Interviewer: The target is a DUF4136 domain-containing protein from Acinetobacter, possibly just one domain of it: MKNFKLMVVAVTSISLWGCATVPAKNYQFENSRTYSNKTYDQVWDGVIEFMTANNIPIKTIEKDSGVIYSEIDNFSKPSFSKFFPIADCGQPPLFWTGGIAFGSFNIFVSKATAQPKVTVTTTISQQIRYENQVSQISCNSMGKFEKGVLDSIQ

The starting design is a 78-residue minibinder: SEMEARVAALAELFQEAQRLMGEPDEPDEDLVEEYFELWARRYEMAKRPDFDKLEEIAEDMREFIERLKAWLERKARQ

The predicted pose of the binder on its target:
């Protein structure tokens, strides 16, 4: 019962998403790469090895379509420490505090060209808190994770 | 208000530190740990804002940023 009243207040606070005190910056980085001297299977295996080597959980894996999807509940875990800082979340509205980053990523290995191509996309958010209220803000990737994936394929 | 302005200025310091932490290909583990320790102090201060604690964190973050810049300069010469 008490939490439902606070949830109603949190709903009215959603309008604060557009009023971030310091907005996230946009970053330019490589999120796709073509591997001219590798087969599709070599590139696919390289991506899987990257996921295994970094203890990254896989939620969906579809080799025939070339898709790997993962949901990450905490990008601050040790398995992601080498990709820090993973995203710029700006700063939340006044007196809200930022928590850990969470989100998802897709890795797509294309068969559509003579040379396999890997594309990495991320969706990253940060949980923000004020007393008993919880909300989230969108973050912009800084390219560290994407570069990590693309560089790992030898 | 003055507290609002100081909280915003502190937030800008943390964003600048984060940007600098992103410049090298691989982060330095000691610097990352120090950043998170400062972040944790700001998180606790935000629960009960206090001008003295806020300024202490800001001063420590400014010093951290100077050490981070020096570290980046040394790494660039390697």
């Amino acid at each position: 019962m008490k939490n439902f009243k606070l949830m109603v207040v949190a709903v009215t606070s959603i309008s604060l998403w557009g009023c971030a005190t310091v907005p996230a910056k946009n970053y330019q980085f490589e999120n796709s790469r073509t591997y001219s001297n590798k087969t599709y299977d070599q590139v696919w295996d390289g991506v899987i090895e990257f996921m295994t080597a970094n203890n990254i959980p896989i939620k969906t894996i579809e080799k025939d379509s070339g898709v790997i999807y993962s949901e990450i509940d905490n990008f601050s875990k040790p398995s992601f420490s080498k990709f820090f800082p993973i995203a710029d979340c700006g700063q939340p509205p006044l007196f809200w505090t930022g928590g850990i980053a969470f989100g998802s990523f897709n890795i797509f290995v294309s068969k559509a060209t003579a040379q396999p191509k890997v594309t990495v996309t991320t969706t990253i958010s940060q949980q923000i808190r004020y007393e008993n209220q919880v909300s989230q803000i969108s973050c912009n990737s800084m390219g560290k994770f994407e570069k990590g994936v693309l560089d790992s394929i030898q | 208000s003055e507290m609002e302005a100081r909280v915003a200025a502190l937030a800008e310091l943390f964003q600048e530190a984060q940007r600098l932490m992103g410049e090298p290909d691989e982060p330095d583990e000691d610097l990352v740990e120090e950043y998170f320790e400062l972040w944790a102090r700001r998180y606790e201060m935000a629960k009960r804002p206090d001008f003295d604690k806020l300024e202490e964190i800001a001063e420590d973050m400014r010093e951290f940023i100077e050490r981070l810049k020096a570290w980046l300069e040394r790494k660039a010469r390697q």

Where do they meet?

Designer: Mostly along the target's loops. The binder's first helix runs past target Val22, Asp88, Gln91, Leu94 and Phe95. Its second helix faces target Phe84 and Thr97, and the loop between them approaches target Lys82 and Lys144. The structures and binding outcomes here are all computed, with nothing measured. Each mutant is compared with the reference, the best design up to that point.

Interviewer: Take Q18E. Binder Gln18 rests against target Pro85 and Met142 and hydrogen-bonds to the Ala87 backbone.

Designer: Predicted binding is reduced, and no reliable binding position emerges. Glutamate has no amide hydrogen to donate and brings a negative charge near target Asp88. Either could be responsible.

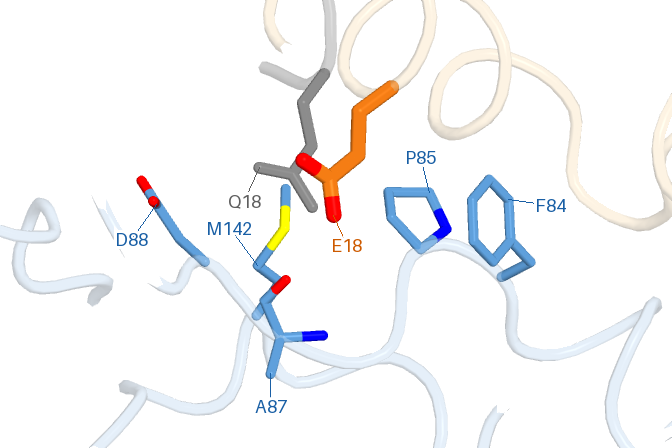
Q18E beside target Phe84, Pro85, Ala87, Asp88 and Met142, with the old side chain gray, the new one orange and target residues blue. These views use one predicted model apiece and draw its polar contacts as dashes; the description keeps to bonds found in a majority of the models.

Interviewer: What about P27N+Y35H? Binder Pro27 lies against target Lys82, and Tyr35 against target Phe84.

Designer: This mutant is predicted to bind far worse, and its placement is uncertain. Asparagine may loosen the loop, and histidine offers Phe84 a smaller, more polar ring, but the two effects can't be separated.

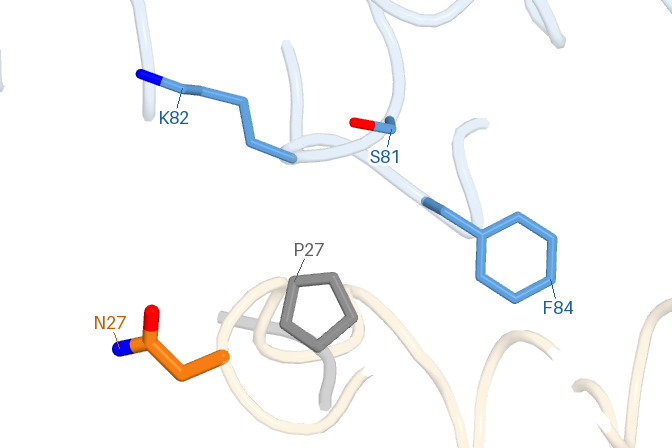
P27N overlaid on the reference pose, near target Ser81, Lys82 and Phe84.

Interviewer: In A46L, the binder's second helix loses an alanine that just grazes target Thr97.

Designer: Predicted binding is greatly improved, and this becomes the reference. Leu46 makes light contact with target Gln91, Phe95, Trp96 and Thr97, while binder Met3 picks up target Leu94. The longer hydrophobic side chain probably fills space that alanine leaves open.

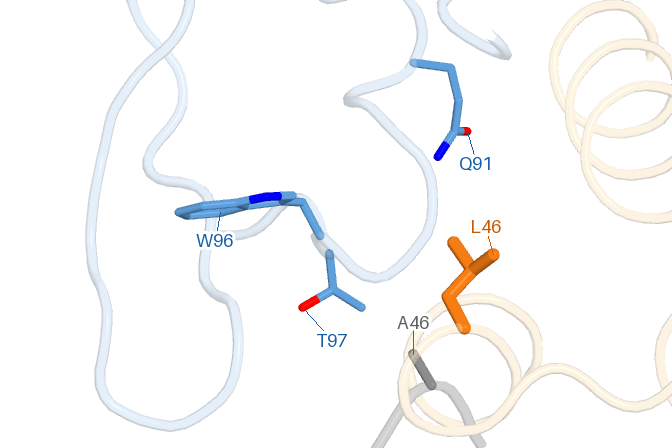
A46L with target Gln91, Trp96 and Thr97.

Interviewer: And E16K? Binder Glu16, in the first helix, has no lasting contact with the target.

Designer: It is predicted to impair binding. Lys16 makes no regular contact either, but the helix shifts its grip: binder Met3, Glu4 and Val7 gain target Phe95, while contacts with target Leu94, Gln91 and Val22 are lost. The charge reversal may act indirectly.

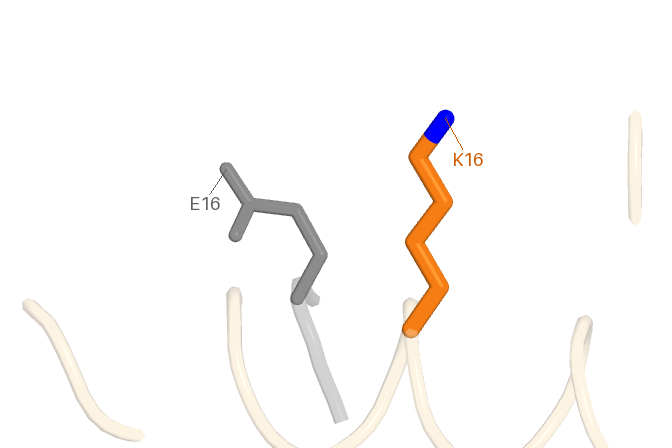
E16K, with no target residue close enough to draw.

Interviewer: How does A8S+K47L fare? Binder Ala8 brushes target Val22, and Lys47 brushes target Thr97.

Designer: Predicted binding is sharply reduced. Ser8 hydrogen-bonds to the backbone of target Cys19, and Leu47 falls out of contact. Binder Val7 trades target Gln91 for Leu94, and binder Gln15 no longer packs against target Asp88. Neither change can be blamed alone, but a new hydrogen bond evidently doesn't guarantee a gain.

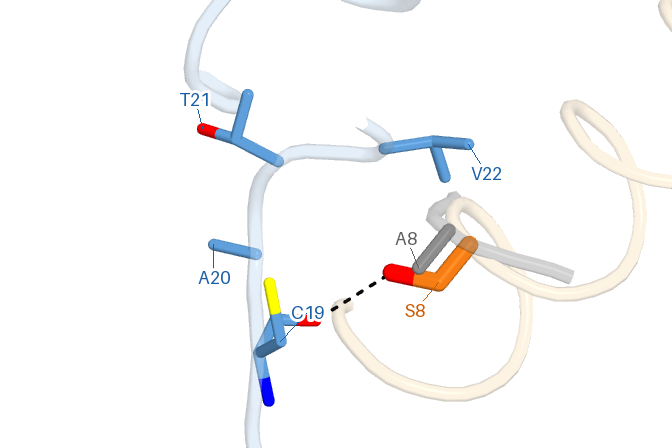
A8S near target Cys19, Ala20, Thr21 and Val22.

Interviewer: R42K alters a residue in the binder's second helix that hydrogen-bonds to target Gln91.

Designer: The mutant is predicted to bind better and takes over as the reference. Lysine keeps both the positive charge and the hydrogen bond, so the contacts don't explain the gain.

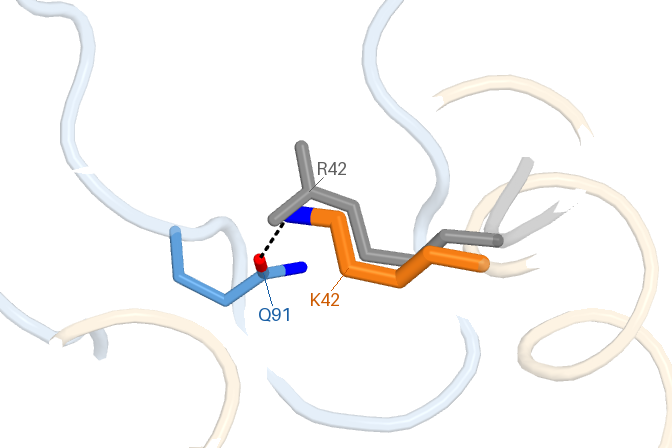
R42K beside target Gln91.

Interviewer: What happens with P49D? Pro49 sits in a binder loop, against target Phe95.

Designer: Predicted binding is reduced. Asp49 only skims Phe95, and binder Met3 loses target Leu94. A carboxylate is probably a poorer partner for that aromatic ring than proline's nonpolar surface.

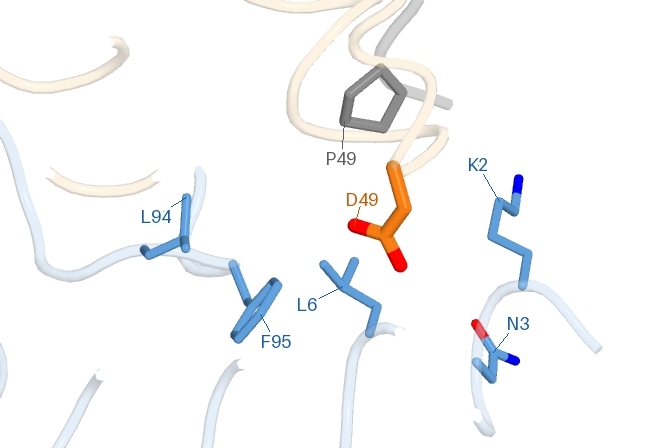
P49D with target Lys2, Asn3, Leu6, Leu94 and Phe95.

Interviewer: P24G replaces a binder proline in the loop after the first helix. Its backbone hydrogen-bonds to target Lys144.

Designer: That is predicted to bind worse. The backbone bond survives, but binder Asp25 loses its salt bridge to target Lys147, and binder Pro27 leaves target Lys82. Proline's rigidity probably holds these neighbors in place, whereas glycine lets them wander.

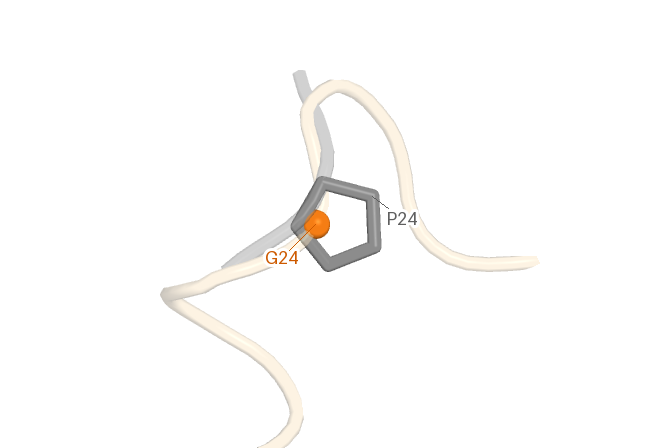
P24G, with no target residue within drawing range.

Interviewer: And E73A, in the binder's third helix? Glu73 makes no consistent target contact.

Designer: Predicted binding is essentially unchanged, so the reference stands. Alanine also stays clear of the target and suits a helix, which may be all this position needs.

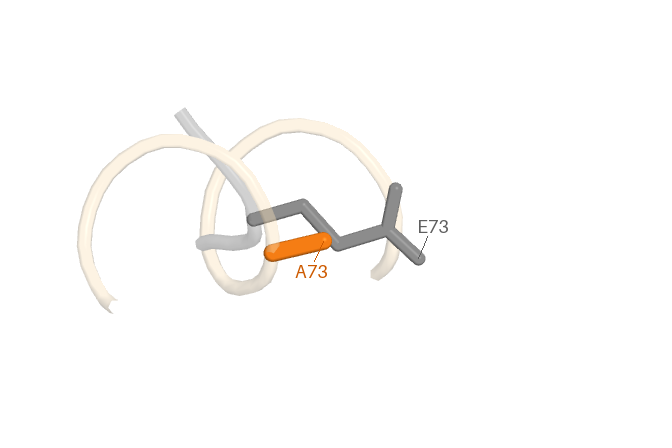
E73A, with no target residue near enough to show.

Interviewer: In A11F, the old residue is a binder alanine nestled against target Val22 and Gln91.

Designer: The change is predicted to impair binding severely. Phe11 touches both and adds target Gly90, but binder Gln15 stops packing against target Asp88. The ring probably needs more room than this spot offers and disturbs the helix's seating.

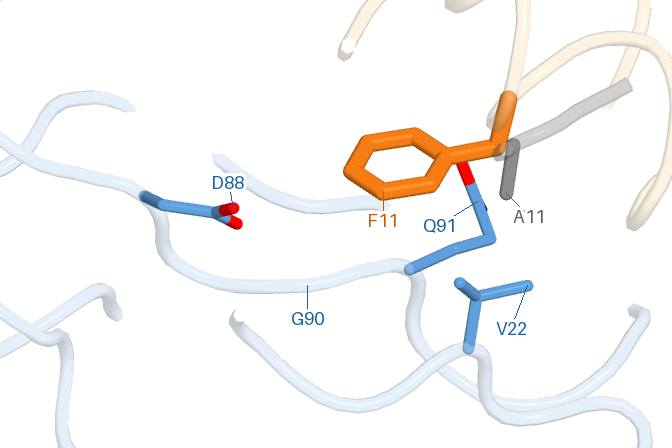
A11F among target Val22, Asp88, Gly90 and Gln91.

Interviewer: What does K53E do? Binder Lys53 is in the third helix, without a regular target partner.

Designer: It leaves predicted binding about the same, and isn't kept. Glu53 finds no partner either, so charge here seems to matter little.

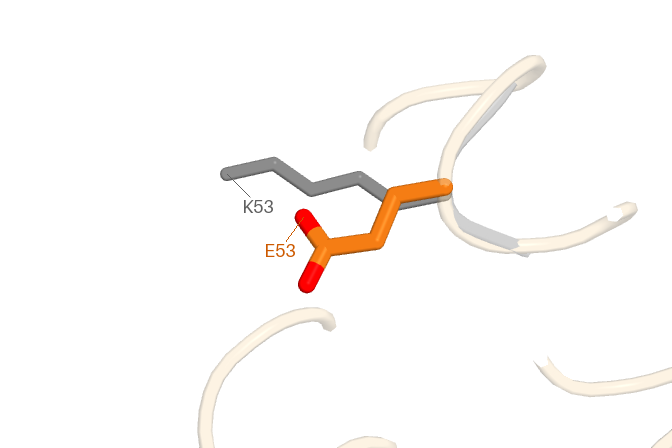
K53E, with no target residue close enough to appear.

Interviewer: F36S changes a binder phenylalanine in the second helix that leans on target Phe84.

Designer: Predicted binding is about unchanged, and the reference keeps Phe36. Serine gives up the contact at no apparent cost, perhaps because other binder residues, such as Met21 and Val32, also cover Phe84.

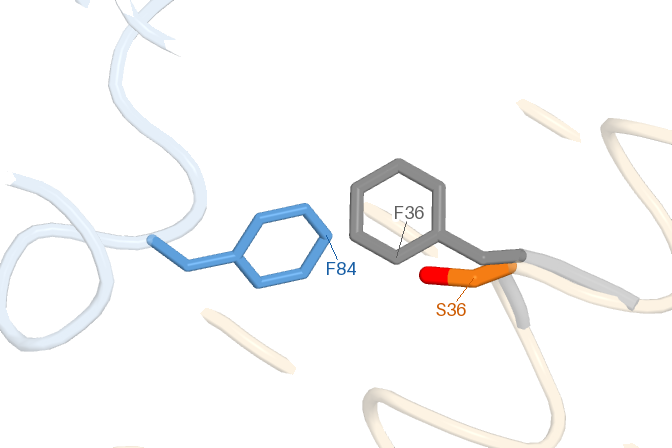
F36S next to target Phe84.

Interviewer: How about F14L+Q18Y? Binder Phe14 has no persistent target contact. Gln18 touches target Pro85 and Met142 and bonds to the Ala87 backbone.

Designer: Predicted binding is improved, and both changes enter the reference. Tyr18 keeps the backbone hydrogen bond and lies against target Phe84, Pro85 and Ala87, while Leu14 grazes target Gln91. The first helix also resettles: binder Glu4, Val7 and Gln15 gain target Phe95, Leu94 and Val22 respectively, as a few other contacts lapse. Tyrosine's mix of ring and hydrogen bonding plausibly suits this loop, but the credit belongs to the pair.

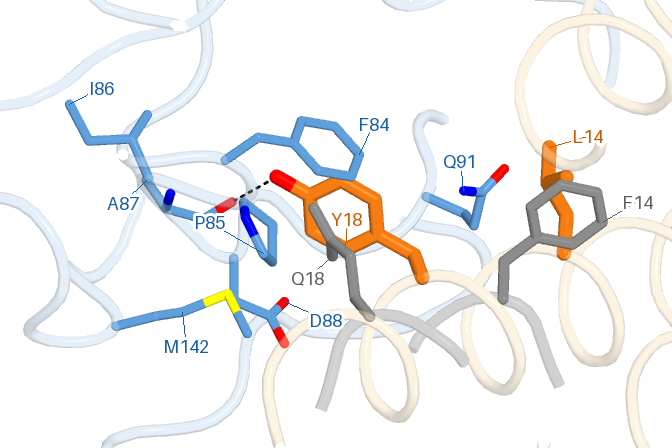
Q18Y and F14L with target Phe84, Pro85, Ile86, Ala87, Asp88, Gln91 and Met142.

Interviewer: Consider V7R. Binder Val7 sits against target Leu94 and Phe95.

Designer: It is predicted to bind much worse, with no dependable model of the complex. A long, charged side chain is probably hard to accommodate against those two hydrophobic residues.

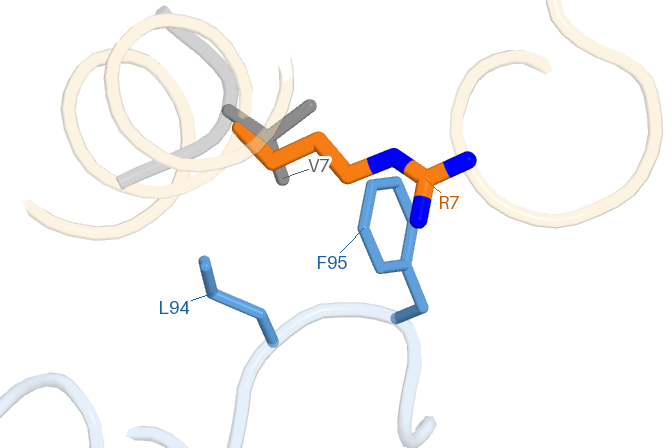
V7R overlaid on the reference pose, beside target Leu94 and Phe95.

Interviewer: And V7I+Y18A? That combines the same valine with binder Tyr18, which contacts target Phe84, Pro85 and Ala87.

Designer: Predicted binding is greatly reduced, and the binder's position is unresolved. Alanine can supply neither the ring nor a side-chain hydrogen bond, while isoleucine adds just one carbon. That makes Y18A the likelier cause, though V7I isn't cleared.

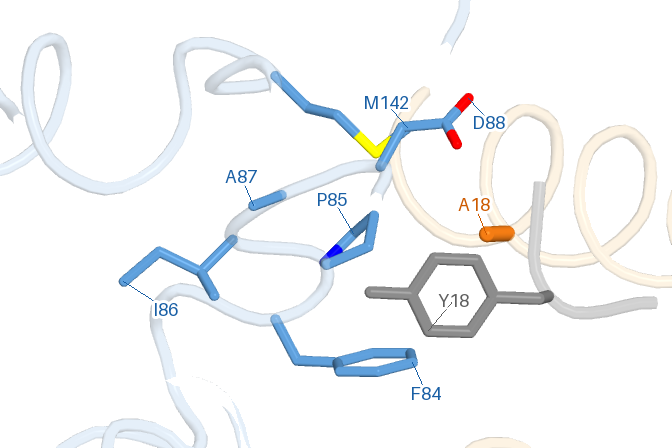
Y18A with target Phe84, Pro85, Ile86, Ala87, Asp88 and Met142.

Interviewer: What about Y18L alone, replacing that tyrosine with its ring contacts and its bond to the target's Ala87 backbone?

Designer: The mutant is predicted to bind far worse. Leu18 touches target Phe84, Pro85, Asp88 and Met142, but the hydrogen bond is gone. Further along the helix, binder Gln15 moves toward target Pro23 and Lys25, and binder Glu4 loses target Leu94 and Phe95. Hydrophobic bulk seems insufficient. Glutamine and tyrosine both bond to Ala87 and can donate hydrogen bonds, which glutamate, alanine and leucine side chains normally cannot.

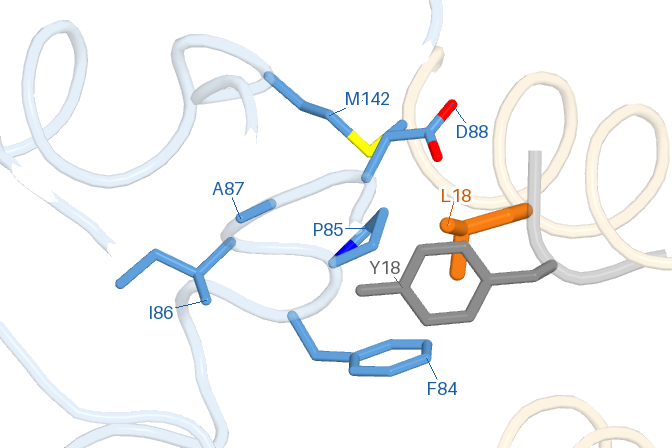
Y18L against target Phe84, Pro85, Ile86, Ala87, Asp88 and Met142.

Interviewer: E12I changes a binder glutamate in the first helix that rests on target Val22.

Designer: This is predicted to impair binding badly, leaving no trustworthy placement. Isoleucine might seem a natural partner for valine, and the contacts don't explain the loss. Its branched shape may fit poorly, or the negative charge may matter.

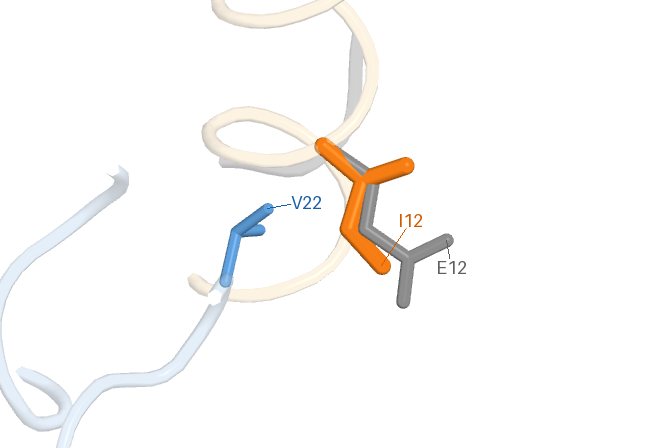
E12I overlaid on the reference pose, beside target Val22.

Interviewer: K42R puts arginine back. In the current reference, binder Lys42 only lightly touches target Gln91.

Designer: Predicted binding is effectively unchanged, so lysine stays. Arg42 makes the same faint contact, though binder Trp39 loses target Thr97. Lysine's earlier advantage may therefore depend on the surrounding design.

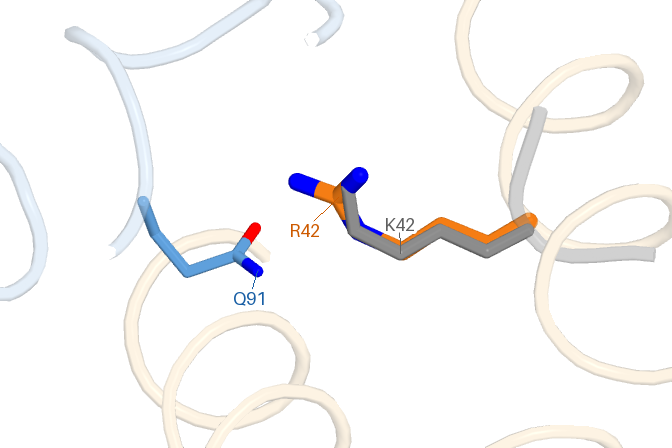
K42R beside target Gln91.

Interviewer: And M21Y? Binder Met21, near the end of the first helix, lies against target Phe84.

Designer: Predicted binding is much reduced, and no convincing arrangement appears. Flexible methionine can probably mold itself around Phe84 where a rigid ring would crowd it, especially with binder Tyr18 nearby.

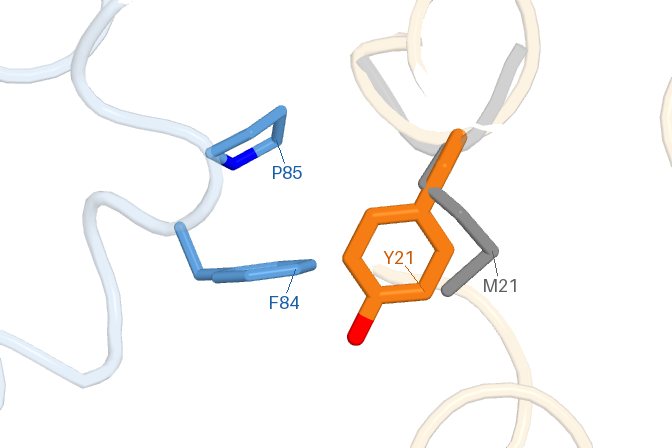
M21Y overlaid on the reference pose, near target Phe84 and Pro85.

Interviewer: Which design comes out best overall?

Designer: The one carrying F14L+Q18Y+R42K+A46L: SEMEARVAALAELLQEAYRLMGEPDEPDEDLVEEYFELWARKYEMLKRPDFDKLEEIAEDMREFIERLKAWLERKARQ

It is predicted to bind far better than the start, and its interface is modelled with confidence. In it, binder Gln15 hydrogen-bonds to target Asp88 and Gln91, binder Arg19 forms a salt bridge with Asp88, and binder Leu46 sits against target Phe95.

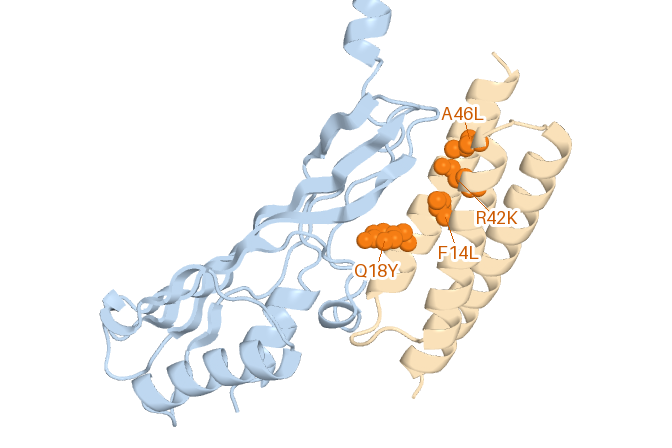
The final complex, with the target pale blue, the binder pale orange and side chains that differ from the start as orange spheres.

Interviewer: So what does this target want from a binder?

Designer: The predictions favor nonpolar cover for its Leu94 and Phe95 patch, from binder Val7, Leu46 and Pro49. At binder position 18 they favor a hydrogen-bond donor that reaches the target's Ala87 backbone, with tyrosine, accompanied by Leu14, doing best. They also favor a small residue at binder position 11, flexible Met21 against target Phe84, a rigid Pro24 in the loop, and keeping Glu12 and Glu16.

The changes to avoid are charges at binder positions 7 and 49, glutamate or leucine at 18, and aromatic rings at 11 and 21. Binder positions 36, 53 and 73 each tolerate the change tried, and lysine's edge over arginine at 42 is inconsistent.